# Nanobody mutations against a PPOX class F420-dependent oxidoreductase

The site on this bacterial TIGR03668 family oxidoreductase posed a mixed chemical problem. Across helices, strands and loops, nonpolar side chains lay beside polar backbone groups, so a binder had to cover the former while replacing the hydrogen bonds that the latter would otherwise make with water.

Target sequence: MNQIDSDIIRYISRKRIAHFATCDSNGIPTVIPICFVYHNGIVYSPIDKKPKKISPTKLKRVKNIMENPFVSLVIDEYNDNWNRLSYVIIQGSASLIDHGQEYESALGMLCEKYEQYSKMKLNDLGLPVIKIVSNKIITWGNFD

Starting nanobody (VHH): EVQLVESGGGLVQAGGSLRLSCVASGITGDLNQMAWYRQPPGNERDWVATIAGDLTLYADSVKGRFTVSRDNAKNTLYLQMNSLEPEDTATYYCWDNYRPIWGQGTLVTVSS

Structure prediction before any mutation:
């Protein structure tokens, strides 16, 4: 079922860190925290380092996505009262975008959600944005 | 509906060259990220090369011998394969990461 409850969308949208899993072509995984925005079934996450002399393909998550597009991420909340635990897993395909209206809109949304990206002028760095198209969302827990 | 159709495979002697093509039909606009994979007989599908915007990346086993490129006006992805070795024998698949979708594959056989 690809429908997403409005409570789940609110949960995803208000959370500020997701744990993003990628694998290389040999299946060796990497998991890192990312900042992100969620819009219409798509997660966007920036490349926020500025390696002037280094290609974006030197970043492990970029290399991984180019070798193996299938990715997963989790957004969760821990509570010592285990009846209040929750998580959302988003599974999908990742790609890099680096121009066009979608790219500019993604940068705009990132700068709106994270003041720190606006201050570093993320939209002027000329770096790709990671685009994750969701094809499966797994939820568990209480999302009130 | 988007379809990917590979062509250009065949039988070639070691040291030879082939150029594979992958025509994407039903697509409007530029292709963002596309890749080539290959499946040797009796083995799993292995990644070969990816092109994303200005970026290209190659598997170590083909670096320096294979070149991925594309013609956005023709919605076509290419793989130029030089200095072919028997280990390059495989069915080669085109992959459109954005949809996602696989092509049906084209067989390359490299004889000694």
């Amino acid at each position: 079922m690809n429908q997403i409850d409005s409570d789940i969308i609110r949960y995803i949208s208000r959370k500020r860190i997701a744990h993003f899993a990628t694998c290389d072509s040999n299946g060796i995984p990497t998991v890192i925290p990312i900042c992100f925005v969620y819009h219409n079934g798509i997660v966007y996450s920036p490349i926020d380092k500025k390696p002037k002399k280094i290609s974006p393909t030197k970043l492990k998550r970029v290399k991984n996505i180019m070798e193996n597009p299938f990715v997963s991420l989790v957004i969760d909340e821990y509570n010592d009262n285990w009846n209040r635990l929750s998580y959302v897993i988003i599974q999908g395909s990742a790609s890099l975008i680096d121009h066009g209206q979608e790219y500019e809109s993604a940068l705009g949304m990132l700068c709106e959600k994270y003041e720190q990206y606006s201050k570093m002028k993320l939209n002027d760095l000329g770096l790709p944005v990671i685009k994750i198209v969701s094809n499966k969302i797994i939820t568990w827990g209480n999302f009130d | 509906e988007v379809q990917l159709v590979e062509s250009g495979g065949g039988l070639v002697q070691a040291g030879g060259s082939l150029r594979l093509s992958c025509v994407a039909s039903g697509i409007t606009g530029d292709l963002n990220q596309m890749a080539w994979y290959r499946q040797p007989p009796g083995n799993e599908r292995d990644w070969v090369a990816t092109i994303a915007g200005d970026l290209t990346l190659y598997a170590d086993s083909v670096k320096g011998r294979f070149t991925v490129s594309r013609d956005n006006a023709k919605n076509t992805l290419y793989l130029q394969m030089n200095s072919l070795e028997p280990e390059d024998t495989a069915t080669y698949y085109c992959w459109d990461n954005y949809r996602p979708i696989w092509g049906q594959g084209t067989l390359v056989t490299v004889s000694s």

All structures and outcomes here were computed, with the modelled interface as the basis for comparison, and none was measured. Residues are numbered sequentially along each chain, not by an antibody scheme. The starting nanobody was the first baseline.

Variant 1. With Leu55Ser, the binder was predicted to bind less strongly. In CDR2, Leu55 had rested against the target's helical residues Pro56, Thr57 and Met66. The variant had no reliable pose, but a small polar serine probably covered this largely nonpolar patch poorly.

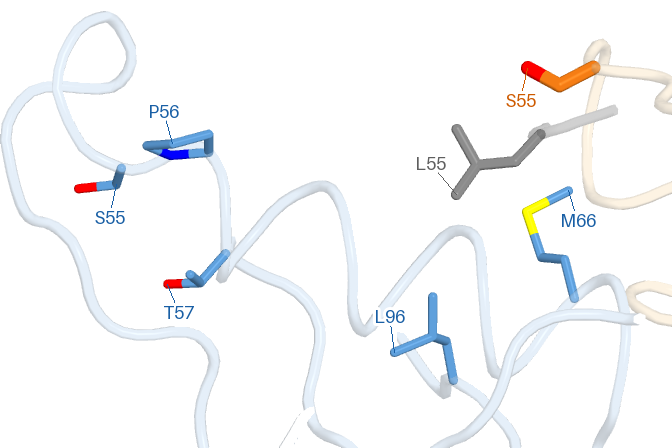
Leu55Ser near target Pro56, Thr57 and Met66, with the old side chain gray, the new one orange and target residues blue. Each close-up shows one of several predicted models, with close polar atoms joined by dashes; the description keeps to bonds found in a majority of the models.

Variant 2. When Tyr98Phe was introduced, predicted affinity rose. In CDR3, Tyr98 had both hydrogen-bonded to and packed against the target's strand residue Lys131. Phenylalanine kept only the packing, which suggested that the hydroxyl's bond had not repaid the cost of shedding water. This became the baseline.

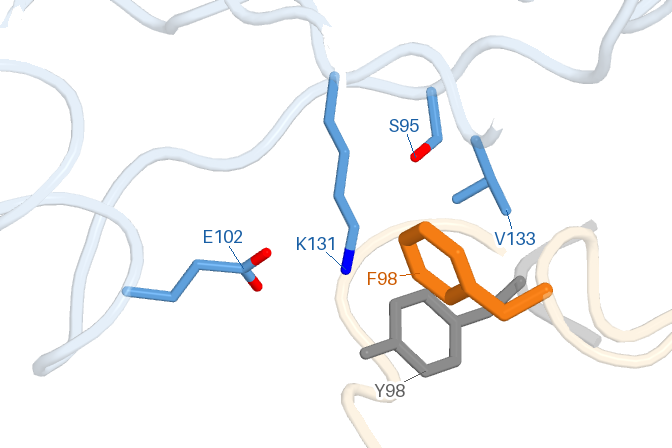
Tyr98Phe with target Ser95, Glu102, Lys131 and Val133.

Variant 3. Leu55Ala seemed to hurt modelled binding badly, and no dependable pose emerged. Alanine is nonpolar but presumably too short to span target Pro56, Thr57 and Met66 as leucine had. Together with the serine result, this pointed to a need for nonpolar bulk.

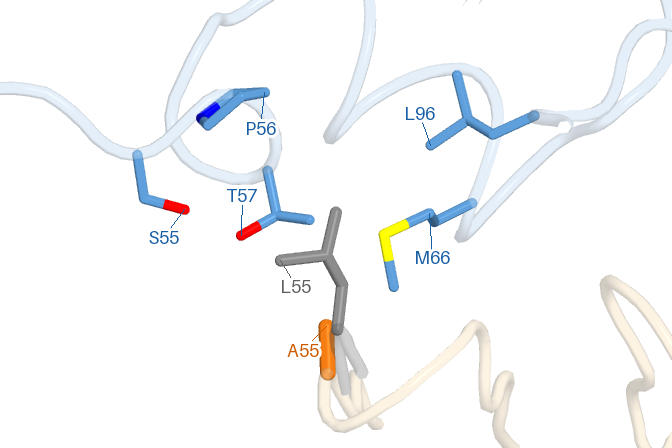
Leu55Ala with target Pro56, Thr57 and Met66.

Variant 4. Ala52Leu led to a large loss in predicted affinity. The methyl group of Ala52, in CDR2, had sat against the target's strand residue Leu96. Leucine could not be placed with confidence, perhaps because the gap had no room for three more carbons.

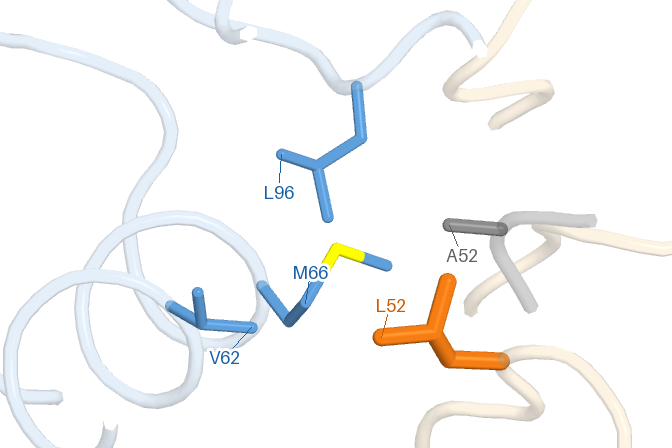
Ala52Leu with target Val62, Met66 and Leu96.

Variant 5. The binder bearing Asp30Leu fell far short of the baseline in predicted binding. Asp30, in CDR1, had made no consistent contact with the target, and the variant's pose was uncertain, so contacts did not explain the loss.

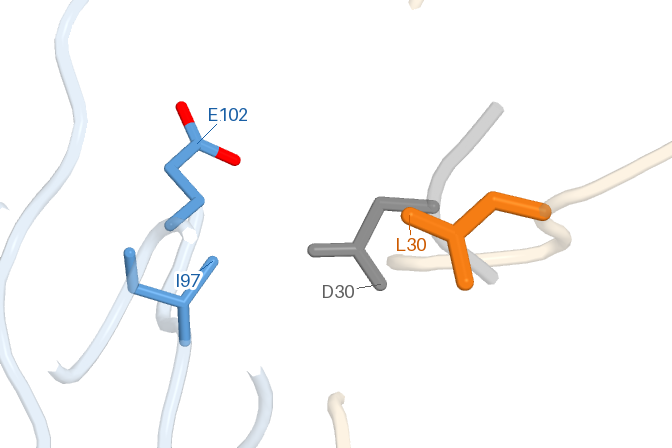
Asp30Leu with target Ile97 and Glu102.

Variant 6. For Asn32Trp, computed binding was much weaker than the baseline's. Asn32, in CDR1, had lain against target Ile97 at the end of a strand. The variant gave no trustworthy pose. Although an indole can pack well on isoleucine, it may have been too large here.

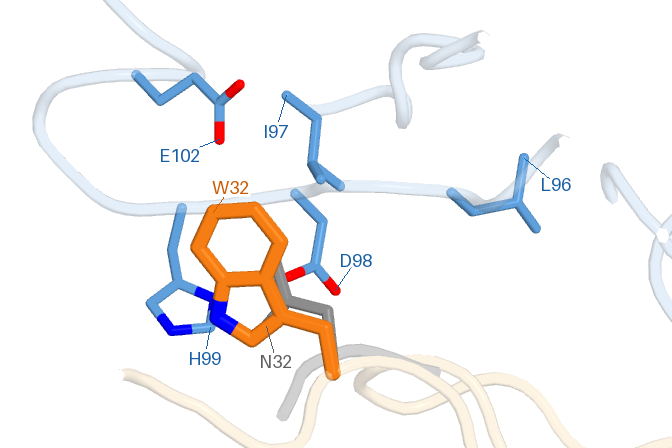
Asn32Trp with target Leu96, Ile97, Asp98 and His99.

Variant 7. With Gln33Leu, the binder was expected to bind far less strongly, and its placement was unresolved. Gln33, in CDR1, had hydrogen-bonded to the backbone of target Ile65 and Leu96, bridging a helix and a strand, while packing against Ser95. Leucine's side chain cannot form such bonds, a likely cause of the loss.

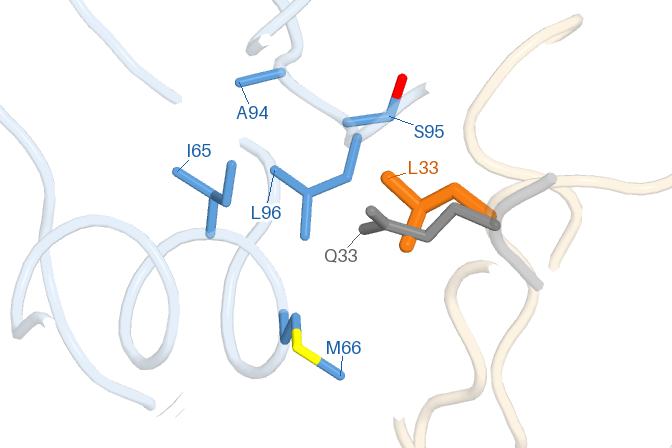
Gln33Leu laid onto the earlier design's pose, with target Ile65, Ser95 and Leu96.

Variant 8. When Thr50Ile was introduced, predicted affinity fell sharply. Thr50, in CDR2, had touched target Met66 and hydrogen-bonded to its backbone. Isoleucine retains the branching but adds bulk and lacks the hydroxyl. With no reliable pose, the missing bond was a plausible but unconfirmed explanation.

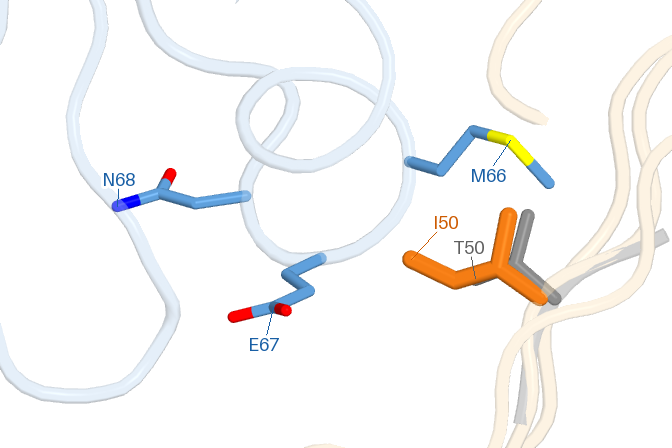
Thr50Ile laid onto the earlier design's pose, with target Met66, Glu67 and Asn68.

Variant 9. Gln33Gly appeared very harmful to modelled binding and left the pose in doubt. Glycine removed the side chain that had reached the backbone of target Ile65 and Leu96 and leaned on Ser95. As with leucine, loss of the amide probably mattered.

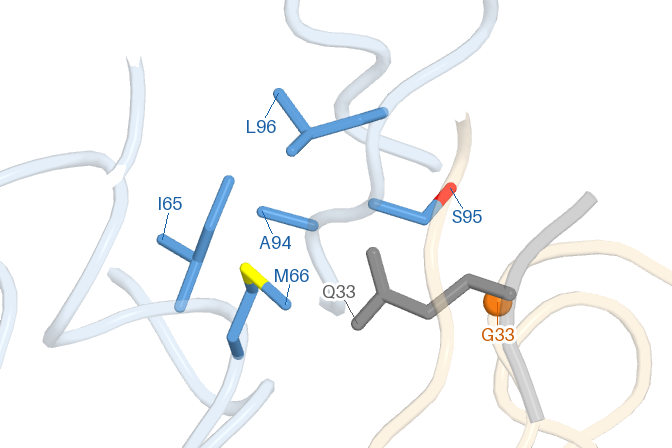
Gln33Gly laid onto the earlier design's pose, with target Ile65, Ser95 and Leu96.

Variant 10. Asn97Gly led to a large gain in predicted affinity. In CDR3, Asn97 had packed against target Pro69 and Ser95 and hydrogen-bonded to the backbone of Ala94, whereas glycine only grazed Ser95 and Lys131. The new contacts were in CDR1: the Leu31 backbone bonded to target His99, Asn32 bonded to the backbone of target Asp98, and Gln33 packed against target Met66. Removing the side chain may have let the nanobody settle closer to the target. Gly97 joined Phe98 in the baseline.

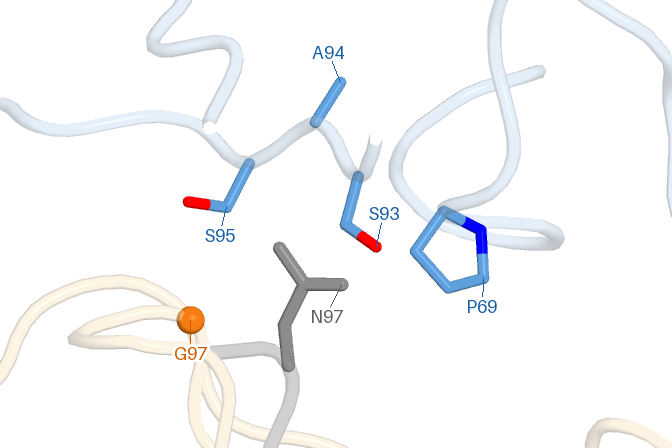
Asn97Gly with target Pro69, Ala94 and Ser95.

Variant 11. The binder bearing Ala52Ile greatly underperformed the baseline in the predictions. Like leucine, isoleucine yielded no credible pose where alanine had fitted against target Leu96. Both results suggested a space too tight for a larger hydrophobic group.

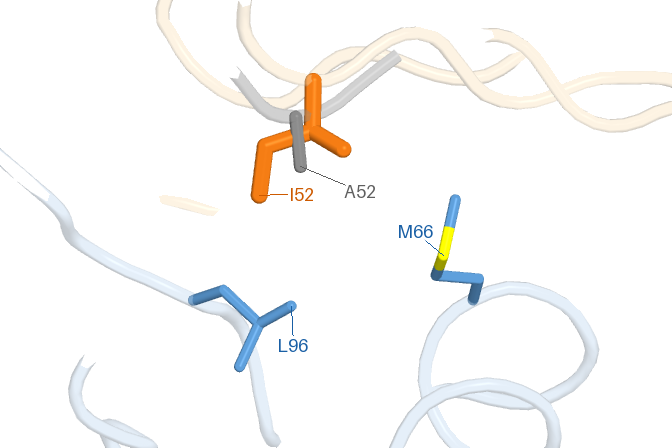
Ala52Ile with target Met66 and Leu96.

Variant 12. For Phe98His, computed binding was stronger than the baseline's. By this stage, binder residue 98 held target Lys131 through a backbone hydrogen bond, which histidine preserved. Binder Asp30 also gained packing against target His99. These contacts did not clearly explain the benefit, though a smaller ring may have fitted more easily. His98 was carried forward.

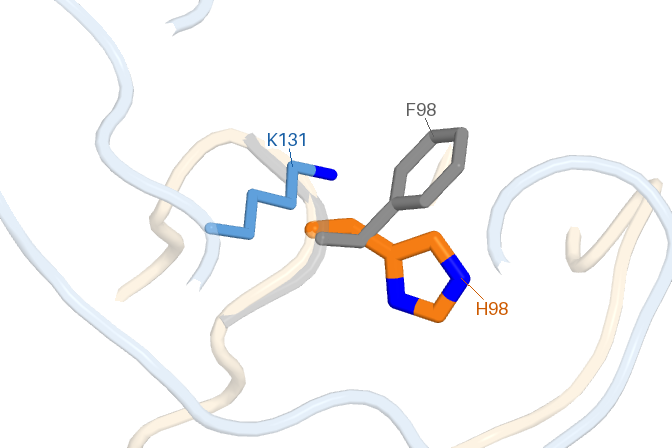
Phe98His with target Lys131.

Variant 13. With Leu31Tyr, the binder was predicted to bind far less strongly. Leu31, in CDR1, had bonded through its backbone to target His99, but tyrosine made no lasting contact. Binder Asn32 lost its bond to target Asp98, and Gln33 lost a backbone-to-backbone bond with target Leu96. In CDR3, Trp95 shifted from target Ser95 to Phe70, and His98 gained a bond and packing with target Ser93. These gains apparently could not offset a loosened CDR1.

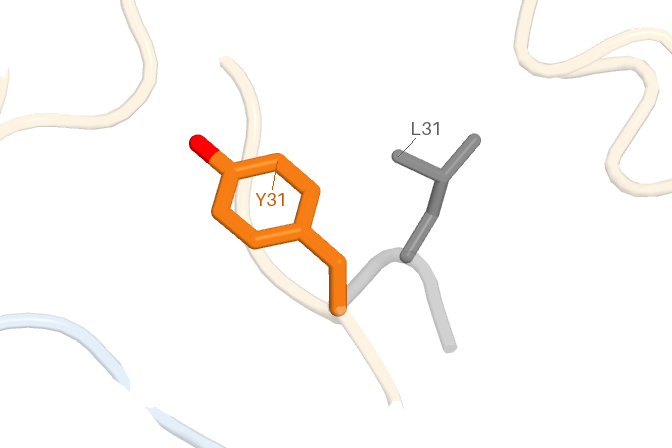
Leu31Tyr, with no target residue close enough to be drawn.

Variant 14. When Pro100Phe was introduced, predicted affinity dropped steeply. Pro100, in CDR3, had rested on target Ser93. Phenylalanine spread across Ser93, Ala94, Ser95 and Val133, while binder Gly97 gained a backbone bond to target Ser95 and Leu57 met target Glu67. However, binder Gln33 lost its bond to target Ile65 and its backbone pairing with Leu96, and Trp95 left target Ser95. Wider local packing seemed to come at the expense of more important anchors.

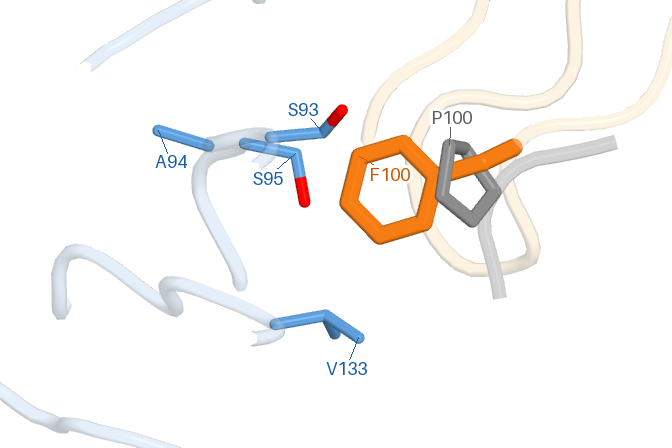
Pro100Phe with target Ser93, Ala94, Ser95 and Val133.

Variant 15. Leu55Asn seemed to weaken modelled binding greatly. Where leucine had packed against target Pro56, Thr57 and Met66, asparagine only brushed Ser55, Pro56 and Met66. Binder Asp30 and Leu57 picked up target Gly100 and Glu67, respectively, but Leu31 lost its bond to target His99 and Pro100 left target Ser93. Asparagine is close to leucine in size, so the patch evidently favored nonpolar character as well as bulk.

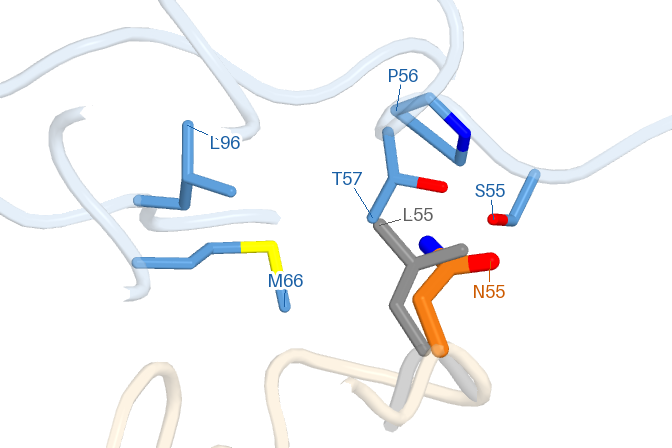
Leu55Asn with target Ser55, Pro56, Thr57 and Met66.

Variant 16. Pro100Glu led to a large loss in predicted affinity. Glutamate traded proline's packing on target Ser93 for glancing contact with Ser93, Val133 and Asn135. As with phenylalanine, binder Leu57 gained target Glu67, while Gln33 lost its bond to target Ile65 and Trp95 left target Ser95. Similar changes from such different side chains suggested that proline's rigid ring helped to shape CDR3.

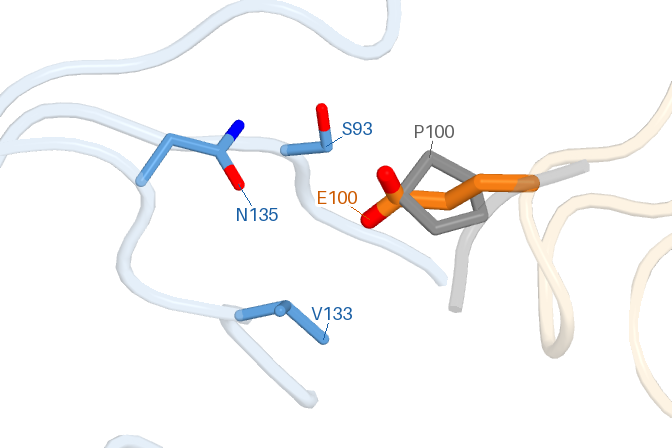
Pro100Glu with target Ser93, Val133 and Asn135.

Variant 17. The binder bearing Gln33Asn fell well below the baseline in computed binding. Asparagine still touched target Ser95 and bonded to the Leu96 backbone, but lost the Ile65 bond, the Met66 packing and the backbone pairing with Leu96. Binder Asp30 swapped packing on target His99 for a hydrogen bond, Leu31 lost its bond to His99, and Asn32 left target Ile97. Binder Leu57 and Trp95 gained target Glu67 and Phe70, respectively. An amide one carbon shorter apparently could not bridge helix and strand.

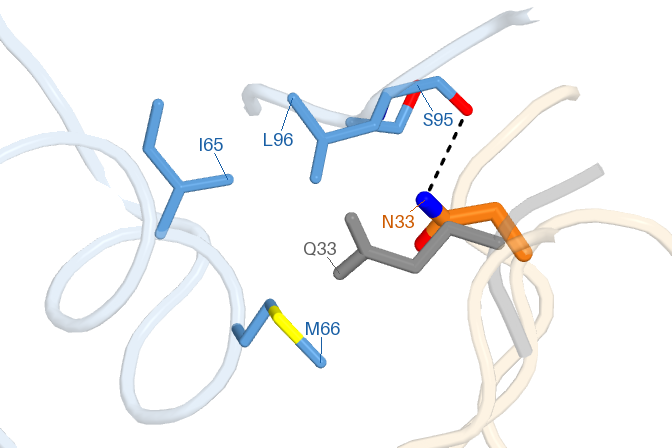
Gln33Asn with target Ile65, Met66, Ser95 and Leu96.

The best design was variant 12, which differed from the start by Asn97Gly + Tyr98His, the latter reached through phenylalanine. Its modelled interface was confident, and its predicted binding was much stronger than that of the starting nanobody.

Final sequence: EVQLVESGGGLVQAGGSLRLSCVASGITGDLNQMAWYRQPPGNERDWVATIAGDLTLYADSVKGRFTVSRDNAKNTLYLQMNSLEPEDTATYYCWDGHRPIWGQGTLVTVSS

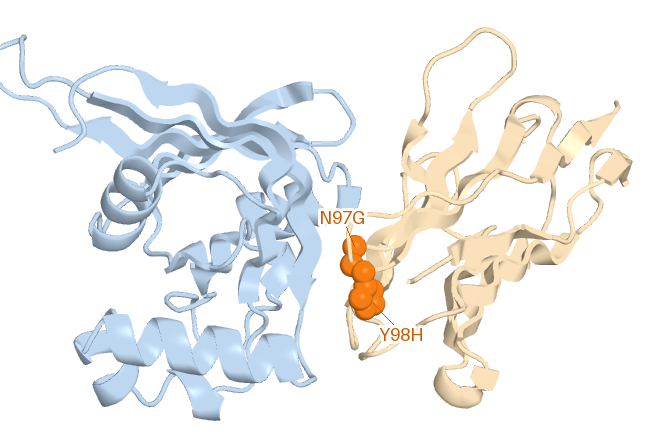
The final complex, with the target pale blue, the binder pale orange and side chains that differ from the start shown as orange spheres.

Overall, the predictions favored a binder that satisfied the target's exposed backbone. Binder Gln33 needed both its amide and its length to link target Ile65 and Leu96. Thr50 offered a hydroxyl to the backbone of target Met66, and the adjoining CDR1 residues Asp30, Leu31 and Asn32 held the target's Ile97 to His99 stretch. Framework residues Tyr37 and Trp47 bonded to the backbone of target Glu67 and Met66, respectively, although neither was varied.

For packing, the predictions favored nonpolar bulk at binder position 55, with leucine over target Pro56, Thr57 and Met66, and a small alanine at 52 against target Leu96. The untested binder residues Leu57 and Trp95 added further cover. In CDR3, glycine was preferred at 97, histidine at 98 and proline at 100. The changes to avoid were small or polar residues at 55, larger hydrophobic ones at 30, 31, 32, 50 and 52, and any that added local contacts while disturbing the hydrogen bonds of CDR1.